# Mutating a nanobody against a Burkholderiaceae periplasmic protein

The target was a periplasmic protein from Burkholderiaceae, or possibly one domain of it: MIITFASQPPVYQGDVPSLTFAAFADGEHIACTISAEALEDHFGAASWREEDLQQAFESHRSSIEGAAEHVLSRVGGTSTSVMLRSGFFRFREARAQTSSSRA

The starting nanobody, numbered sequentially along its chain, was: QVQLVESGGGLVQAGGSLRLSCVVSGSIDNTYVMGWYRQAPGKQRELVAAIDTYGGTQYVDSVKGRFTISKDNAKKTVYLQMNSLKPEDTADYFCNLFLLTPTGRDVWGQGTQVTVSS

Structure prediction before any mutation:
Amino acid sequence: MIITFASQPPVYQGDVPSLTFAAFADGEHIACTISAEALEDHFGAASWREEDLQQAFESHRSSIEGAAEHVLSRVGGTSTSVMLRSGFFRFREARAQTSSSRA
Amino acid sequence: QVQLVESGGGLVQAGGSLRLSCVVSGSIDNTYVMGWYRQAPGKQRELVAAIDTYGGTQYVDSVKGRFTISKDNAKKTVYLQMNSLKPEDTADYFCNLFLLTPTGRDVWGQGTQVTVSS
């Protein structure tokens, strides 16, 4: 599966504070959304205001796209959308700490 | 309600050129990605080229340097200029519009056949 991402700025969704960006996976488009909470908790967003969310996203674009790529690789490409919430990133951090942490 | 109408397909000799057009009817209120996809008999549909709202482009490696995607916003038309055509470019070519909403939504054209003979 080959996954690439559109380079345009992500789209702010005010109803569910989040940013949406496009992925291309094996001839399919997928809407990838990252919540404002995840951007604040894991990527340094100063607030949930659009400009702060956009700045956090752009500052960590490769990490966020990498997380989306990982999720898309597991799902197998039948979904038209993927949502990245704070819980997903907390789980990844917990696993990374367990693996690299030494007493 | 958005509809896409492709044109410009046909039969062409290897080394030749074609230009595909995709006219968008209706209103688009969202950020989008448009693209050209192709499907050869017995194969899965693959992305050929994409263009975003801001003019950023992507191409599959097999067409880089030979194909060019472009758009004319005034005419609501996306083009695919195909140069140096090869028999392996033979396929149905589909225009796609992807609306960038949290659920995502594709609009597909009906396709236009490109046949490249040796």

All structures and binding outcomes described here were computed, not measured.

## CDR2 and CDR3 on the target's strands

Step 1 made three mutations in the binder: Tyr54→Trp, Leu100→Ala and Thr103→Ala. Tyr54 had touched target Gln8 and Pro9, Leu100 had covered target Val11, Thr20, Phe21 and Ala22, and the Thr103 backbone had hydrogen-bonded to target Thr80. Predicted binding was greatly reduced, so the starting design remained the baseline, the best design so far. No reliable pose emerged. Alanine may have been too short to cover the largely nonpolar patch beneath Leu100.

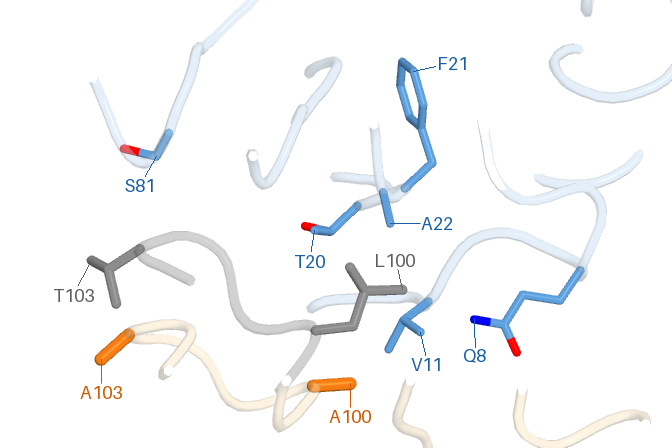
Leu100→Ala and Thr103→Ala overlaid on the baseline pose near target Val11, Thr20 and Ser81, with old side chains gray, new ones orange and target residues blue. The close-ups each come from a single predicted structure, whose polar contacts are dashed; the description keeps to bonds found in a majority of the models.

Step 2 paired Gln58→Lys with Gly104→Asp. Gln58 had hydrogen-bonded to the target's Thr4 and Phe5 backbone and rested against its Phe24, while Gly104 had grazed target Ala31. The result was a large predicted loss, with no dependable placement. Lysine cannot accept hydrogen bonds as glutamine can, and replacing glycine may have strained CDR3.

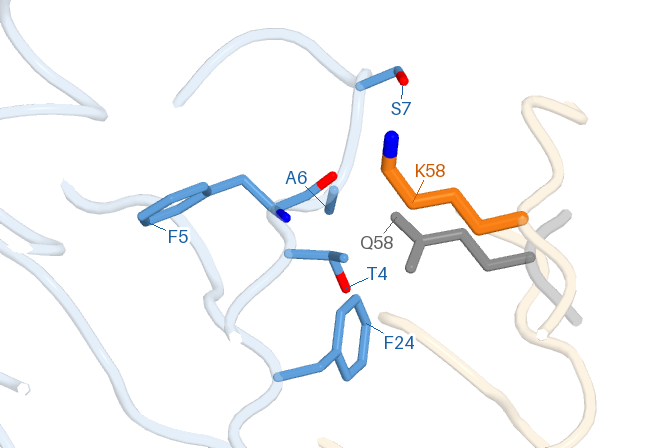
Gln58→Lys beside target Thr4, Phe5 and Phe24.

Step 3 combined Asp52→Val, Leu100→Ser and Gly104→Glu, at positions that had met the target's Gln8, Val11 patch and, marginally, Ala31. The variant was far inferior by the score and its pose was uncertain. A small polar serine would probably cover the patch poorly, although either other mutation could have contributed.

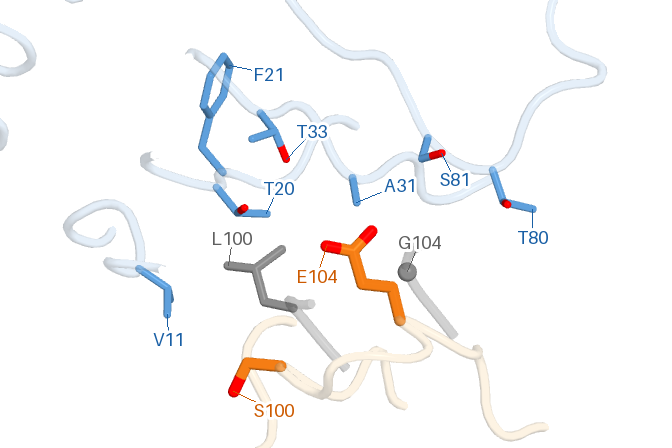
Leu100→Ser and Gly104→Glu overlaid on the baseline pose near target Val11, Phe21 and Ala31.

In step 4, Thr31→Ser and Leu100→His changed two residues that had both touched target Val11. Much weaker binding was predicted, and the complex could not be modelled reliably. Losing a methyl group and adding a polar ring may both have eroded nonpolar contact.

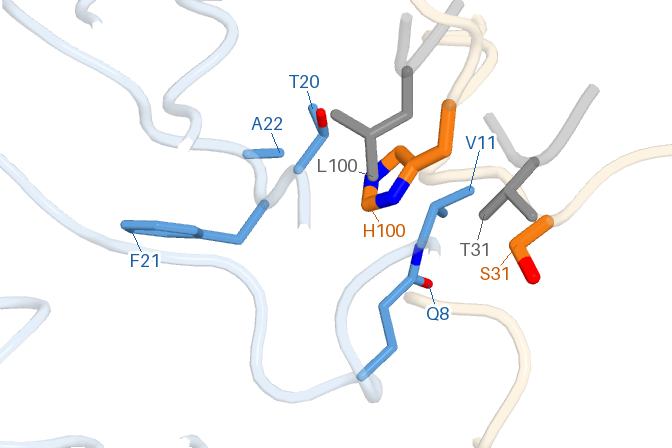
Leu100→His and Thr31→Ser around target Val11, Thr20 and Phe21.

Step 5 introduced Phe98→Thr and Asp106→Glu. Phe98 had lain across target Ala22, His29, Ile30 and Ala31, and Asp106 had hydrogen-bonded to that same histidine. Predicted binding fell sharply, leaving no trustworthy pose. Threonine plausibly lacked the reach to replace the phenyl ring.

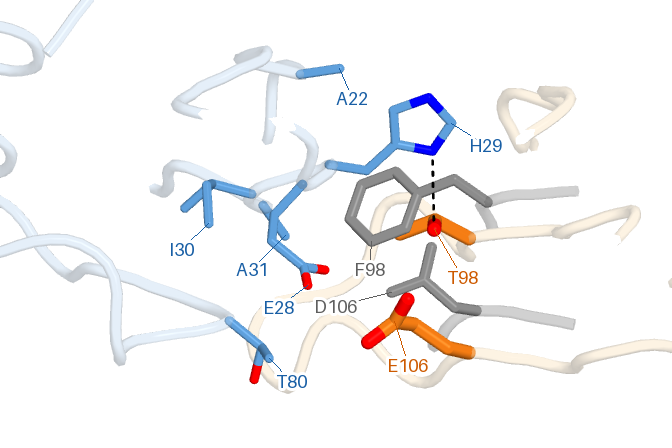
Phe98→Thr and Asp106→Glu near target Ala22, Glu28 and His29.

Step 6 brought together Ala50→Leu, Tyr54→Phe and Phe98→Tyr. The original residues had contacted, respectively, the target's Phe24, its Gln8 and Pro9, and the surface around its His29. This variant was inferior by the score and had no well-defined placement. Crowding by leucine or burial of the new hydroxyl at position 98 could have been responsible.

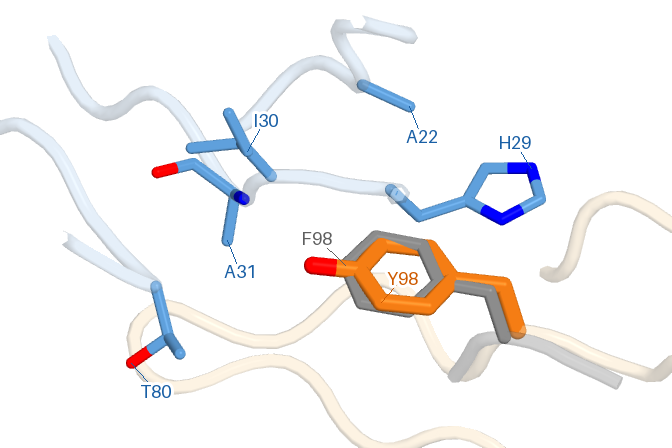
Phe98→Tyr beside target Ala22, His29, Ile30 and Ala31.

Step 7 made Gly56→Lys and Leu100→Ile. Gly56 had lacked any steady target contact, whereas Leu100 had occupied the target's Val11 patch. The variant was predicted to bind much more tightly and became the baseline. Lys56 hydrogen-bonded to the target's Phe5 backbone and lay against its Ser7, and Ile100 kept leucine's partners. Binder Asp52 gained hydrogen bonds to target Ser7, while binder Gln58 lost its bond to Phe5. The new contacts suggested that lysine helped anchor CDR2, but a better fit by isoleucine could not be excluded.

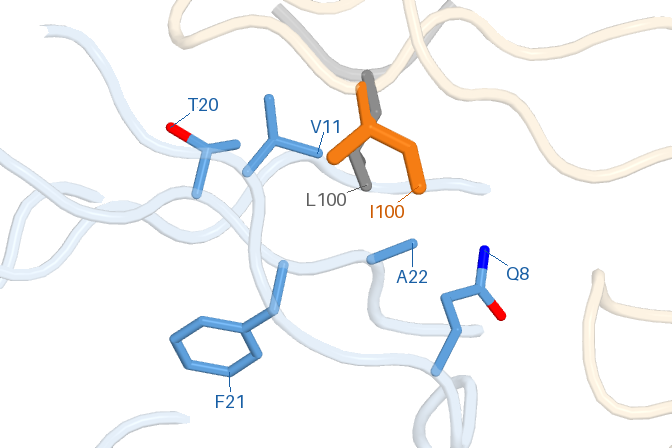
Leu100→Ile against target Val11, Thr20, Phe21 and Ala22.

Step 8 applied Ile100→Trp and Pro102→His to residues that had rested on the target's Val11 patch and Gln13, respectively. A large predicted loss followed, with no credible pose. Tryptophan may have been too bulky, and removing proline may have loosened the loop.

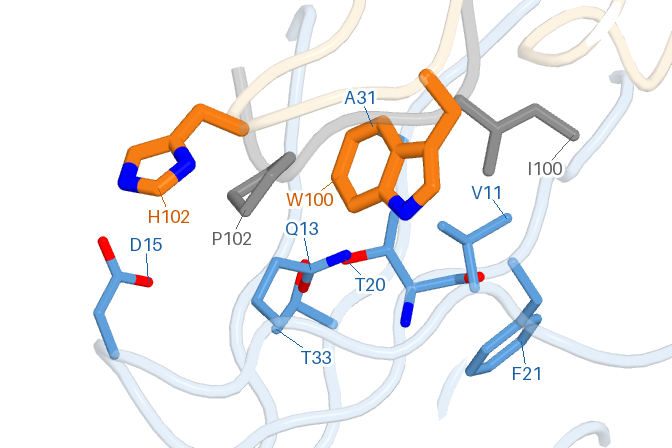
Ile100→Trp and Pro102→His overlaid on the baseline pose near target Val11, Gln13 and Thr20.

## The target's Phe24, Glu28 and their surroundings

Step 9 combined Gln58→Ala and Asp106→Lys. In the baseline, Gln58 had hydrogen-bonded to target Thr4 and touched target Phe24, while Asp106 had only brushed target His29. The modelled interface improved, and both mutations were carried forward. Ala58 fitted against Thr4 and Phe24, and Lys106 formed a salt bridge with target Glu28. In the binder's framework, Tyr37 moved its hydrogen bond from target Gly27 to Glu28, and the Leu47 backbone bonded to that of Gly27. Reversing the charge near an acidic residue probably helped, and the smaller alanine may have allowed a closer approach.

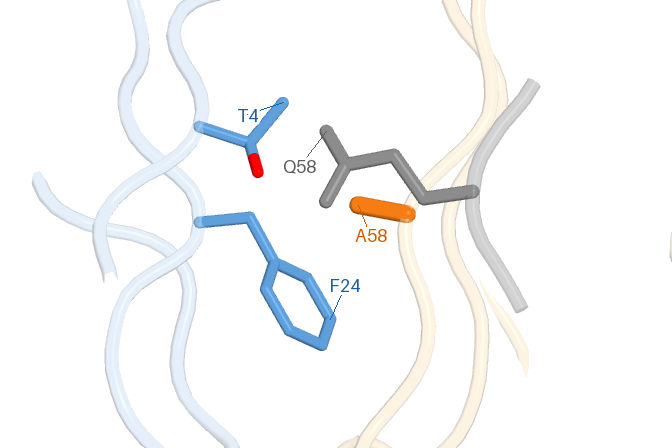
Gln58→Ala beside target Thr4 and Phe24.

Step 10 tried Asn30→Tyr, Tyr59→Phe and Phe98→Leu. Asn30 had had no stable partner, Tyr59 had skimmed target Phe24, and Phe98 had spanned target Ala22 and His29 through Ala31. Predicted binding was essentially unchanged, and the baseline stood. Tyr30 and Phe59 remained peripheral. Leu98 reached only His29 and Ile30, but binder Val33 picked up Ala22, perhaps compensating for the smaller side chain.

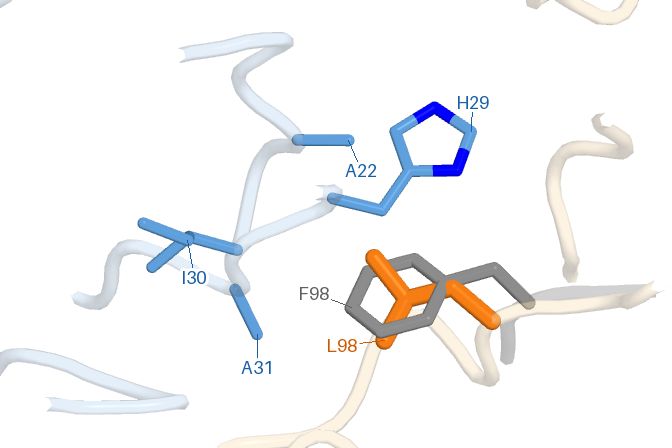
Phe98→Leu near target Ala22, His29, Ile30 and Ala31.

In step 11, Lys56→His replaced the side chain bonded to the target's Phe5 backbone, and Tyr59→Glu replaced one at the fringe of target Phe24. The variant was predicted to bind more weakly. His56 bonded to target Ser7 instead, Glu59 found no steady partner, and the framework lost its hydrogen bonds to target Gly27 and Glu28. Histidine may have lacked lysine's reach, though the added negative charge could also have mattered.

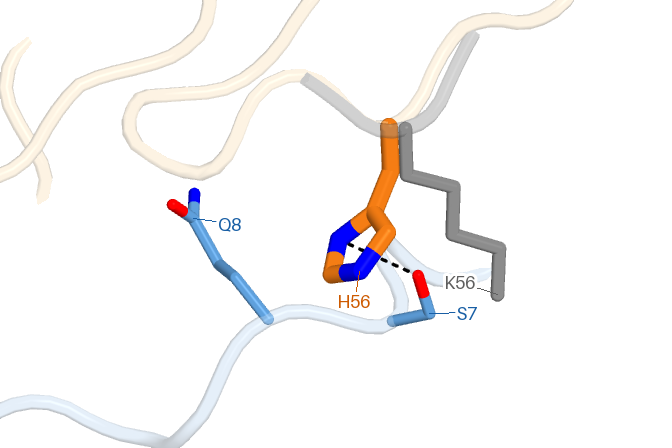
Lys56→His near target Ser7 and Gln8, with the baseline binder overlaid on the new pose.

Step 12 repeated Asn30→Tyr and Tyr59→Phe without changing position 98, so the only contact at stake was Tyr59's glancing one with target Phe24. The variant was about level with the baseline by the score and was not kept. Neither new residue gained a partner. Comparison with step 10 therefore suggested that leucine and phenylalanine served about equally well at position 98.

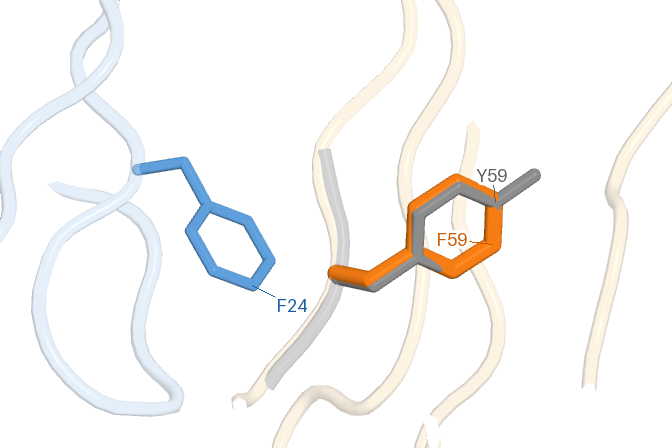
Tyr59→Phe beside target Phe24.

## The target's Gln8 loop and the neighbouring strands

Step 13 made Thr53→Arg, Tyr54→Leu and Phe98→Met. Thr53 had hydrogen-bonded to target Gln8 through both backbone and side chain, Tyr54 had lain along target Ser7 to Pro9, and Phe98 had covered the surface around target His29. Predicted binding improved, and all three mutations entered the baseline. Arg53 kept the backbone bond, Leu54 touched only Gln8, and Met98 retained all of phenylalanine's partners. Binder Val33 gained contact with target Ala22, and Lys106 bonded to the target's His29 backbone. Flexible methionine may have settled more easily, but the same added contacts had appeared in step 10 without benefit, so they did not by themselves explain the gain.

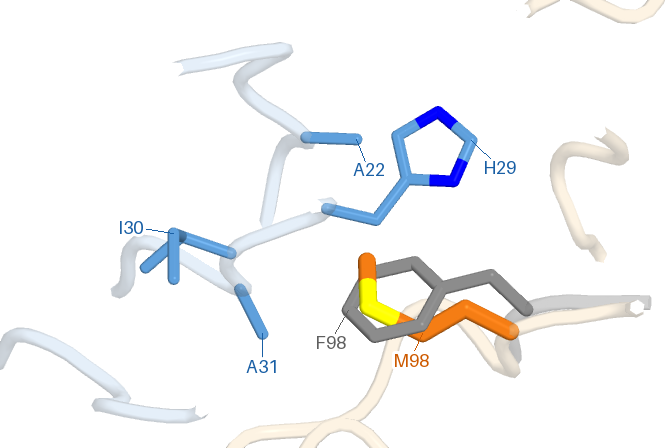
Phe98→Met against target Ala22, His29, Ile30 and Ala31.

Step 14 introduced Ile100→Ser and Thr101→Ser. Ile100 had contacted target Val11, Thr20 and Phe21, with a backbone hydrogen bond to target Gln13, while Thr101 had made only faint contacts nearby. The predicted loss was large, and no pose could be assigned with confidence. As in step 3, serine probably left the nonpolar patch uncovered.

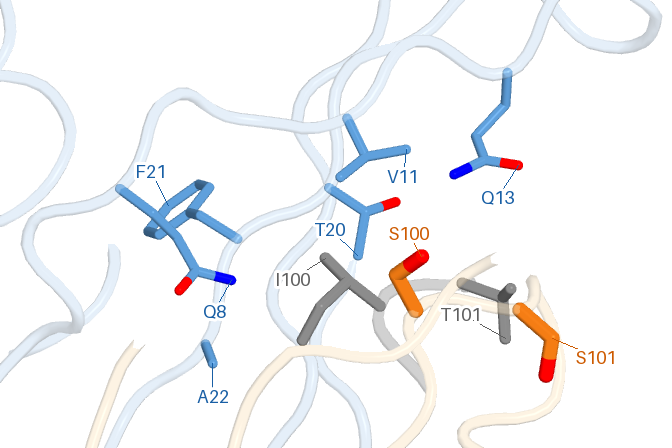
Ile100→Ser and Thr101→Ser overlaid on the baseline pose near target Val11, Gln13 and Thr20.

Step 15 paired Tyr32→His with Ala58→Leu. Tyr32 had just reached target Gln8, and Ala58 had sat against target Thr4 and Phe24. The modelled interface deteriorated markedly. His32 stayed marginal, Leu58 lost Thr4, and binder Tyr37 and Leu47 gave up contacts with target Glu28. Leu47 also left Phe24. Extra bulk at position 58 may have pushed the framework away, a reading consistent with the lysine and alanine variants.

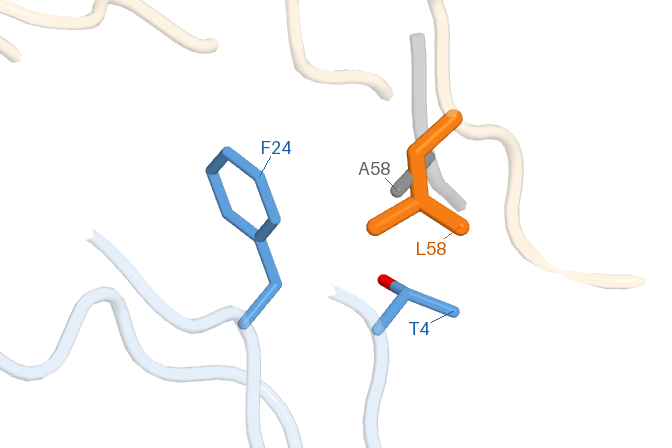
Ala58→Leu beside target Thr4 and Phe24.

Step 16 combined Tyr32→Asn with Asp52→Tyr. Tyr32 had lain at the edge of target Gln8, while Asp52 had touched target Ala6 and hydrogen-bonded to both the backbone and side chain of target Ser7. Predicted binding was reduced. Asn32 had no steady contact, and Tyr52 reached target Ala6, Gln8 and His29, hydrogen-bonding to the histidine. These contacts apparently did not repay the loss of the Ser7 bonds and of binder Tyr37's hold on target Glu28.

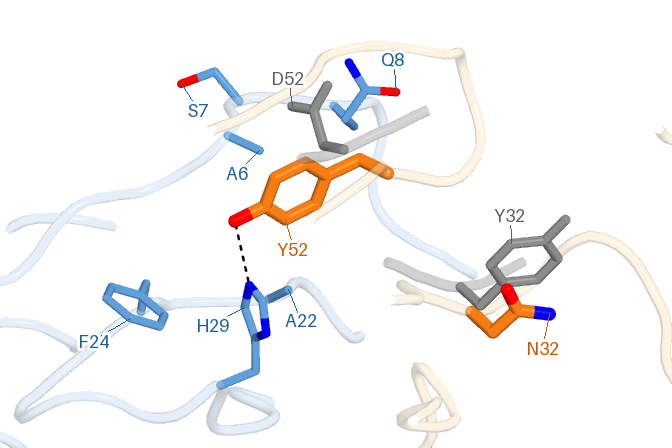
Asp52→Tyr and Tyr32→Asn among target Ala6, Ser7, Gln8 and His29.

Step 17 tested Gly35→Ser and Ile100→Val. Gly35 had grazed target His29, and Ile100 had covered the target's Val11 patch. By the score, the variant was far inferior. Ser35 still made only slight contact, and Val100 kept the patch but lost the backbone bond to target Gln13. Binder Val60 also left target Phe24. Valine may have filled the site less completely, but such modest changes hardly accounted for the size of the loss.

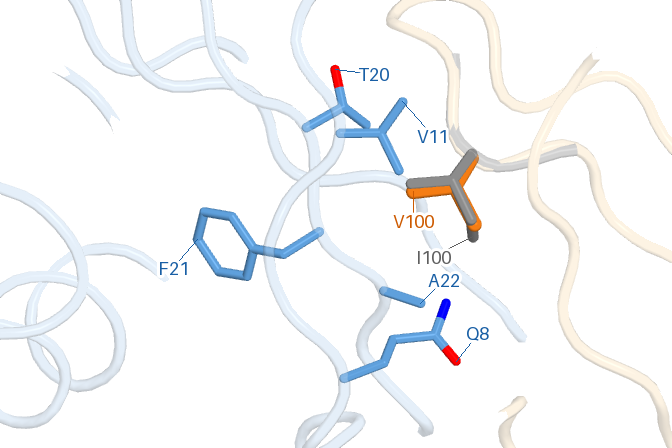
Ile100→Val against target Val11, Thr20 and Phe21.

In step 18, Lys56→Gln and Lys106→Tyr replaced one lysine that had engaged target Phe5 and Ser7 and another that had held target Glu28 and His29. The variant was predicted to bind far more weakly, and its placement was unresolved. Tyrosine could not supply the salt bridge, and glutamine may have fallen short of the Phe5 backbone.

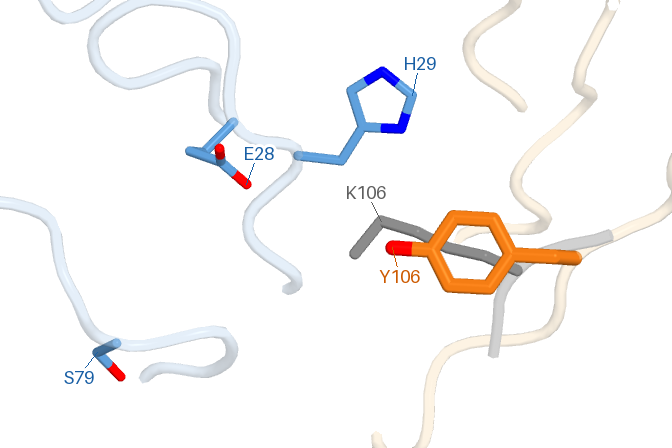
Lys106→Tyr beside target Glu28 and His29.

Step 19 made Ala50→Gly and Ile100→Lys. Ala50 had nestled against target Phe24 and His29, and Ile100 against the target's Val11 patch. Predicted binding dropped steeply, without a reliable pose. Glycine removed a contacting methyl group, and lysine probably brought a charge onto a surface poorly suited to it.

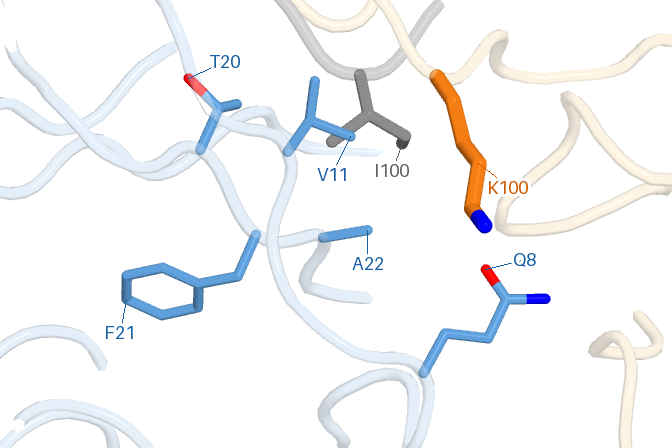
Ile100→Lys near target Val11, Thr20, Phe21 and Ala22.

## The interface as a whole

The best design was the baseline established in step 13: QVQLVESGGGLVQAGGSLRLSCVVSGSIDNTYVMGWYRQAPGKQRELVAAIDRLGKTAYVDSVKGRFTISKDNAKKTVYLQMNSLKPEDTADYFCNLMLITPTGRKVWGQGTQVTVSS

It carried Thr53→Arg, Tyr54→Leu, Gly56→Lys, Gln58→Ala, Phe98→Met, Leu100→Ile and Asp106→Lys. Its interface was modelled with confidence, and it was predicted to bind far more tightly than the starting nanobody.

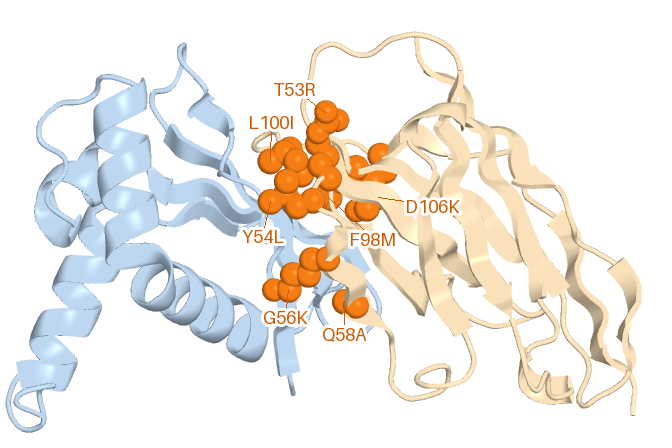
The whole final complex, with the target pale blue, the binder pale orange and side chains that differ from the start as orange spheres.

Because mutations were always made in groups, the preferences of individual positions remained inferences. In the binder's CDR3, the predictions favored a medium-sized aliphatic residue at 100, isoleucine in the best design, over target Val11, Thr20 and Phe21. They also favored methionine, phenylalanine or leucine at 98 against target His29 and Ile30, and lysine at 106 opposite target Glu28. In CDR2, they favored Asp52 and Lys56 as hydrogen-bonding partners for target Ser7 and Phe5, with alanines at 50 and 58 beside target Phe24. Framework Tyr37 and Leu47 completed the interface at target Gly27 and Glu28.

The changes to avoid, judging by the predicted losses they accompanied, were smaller, polar, charged or very bulky residues at binder position 100, hydroxyl-bearing residues at 98, large side chains at 50 or 58, and replacement of Asp52, Lys56 or Lys106.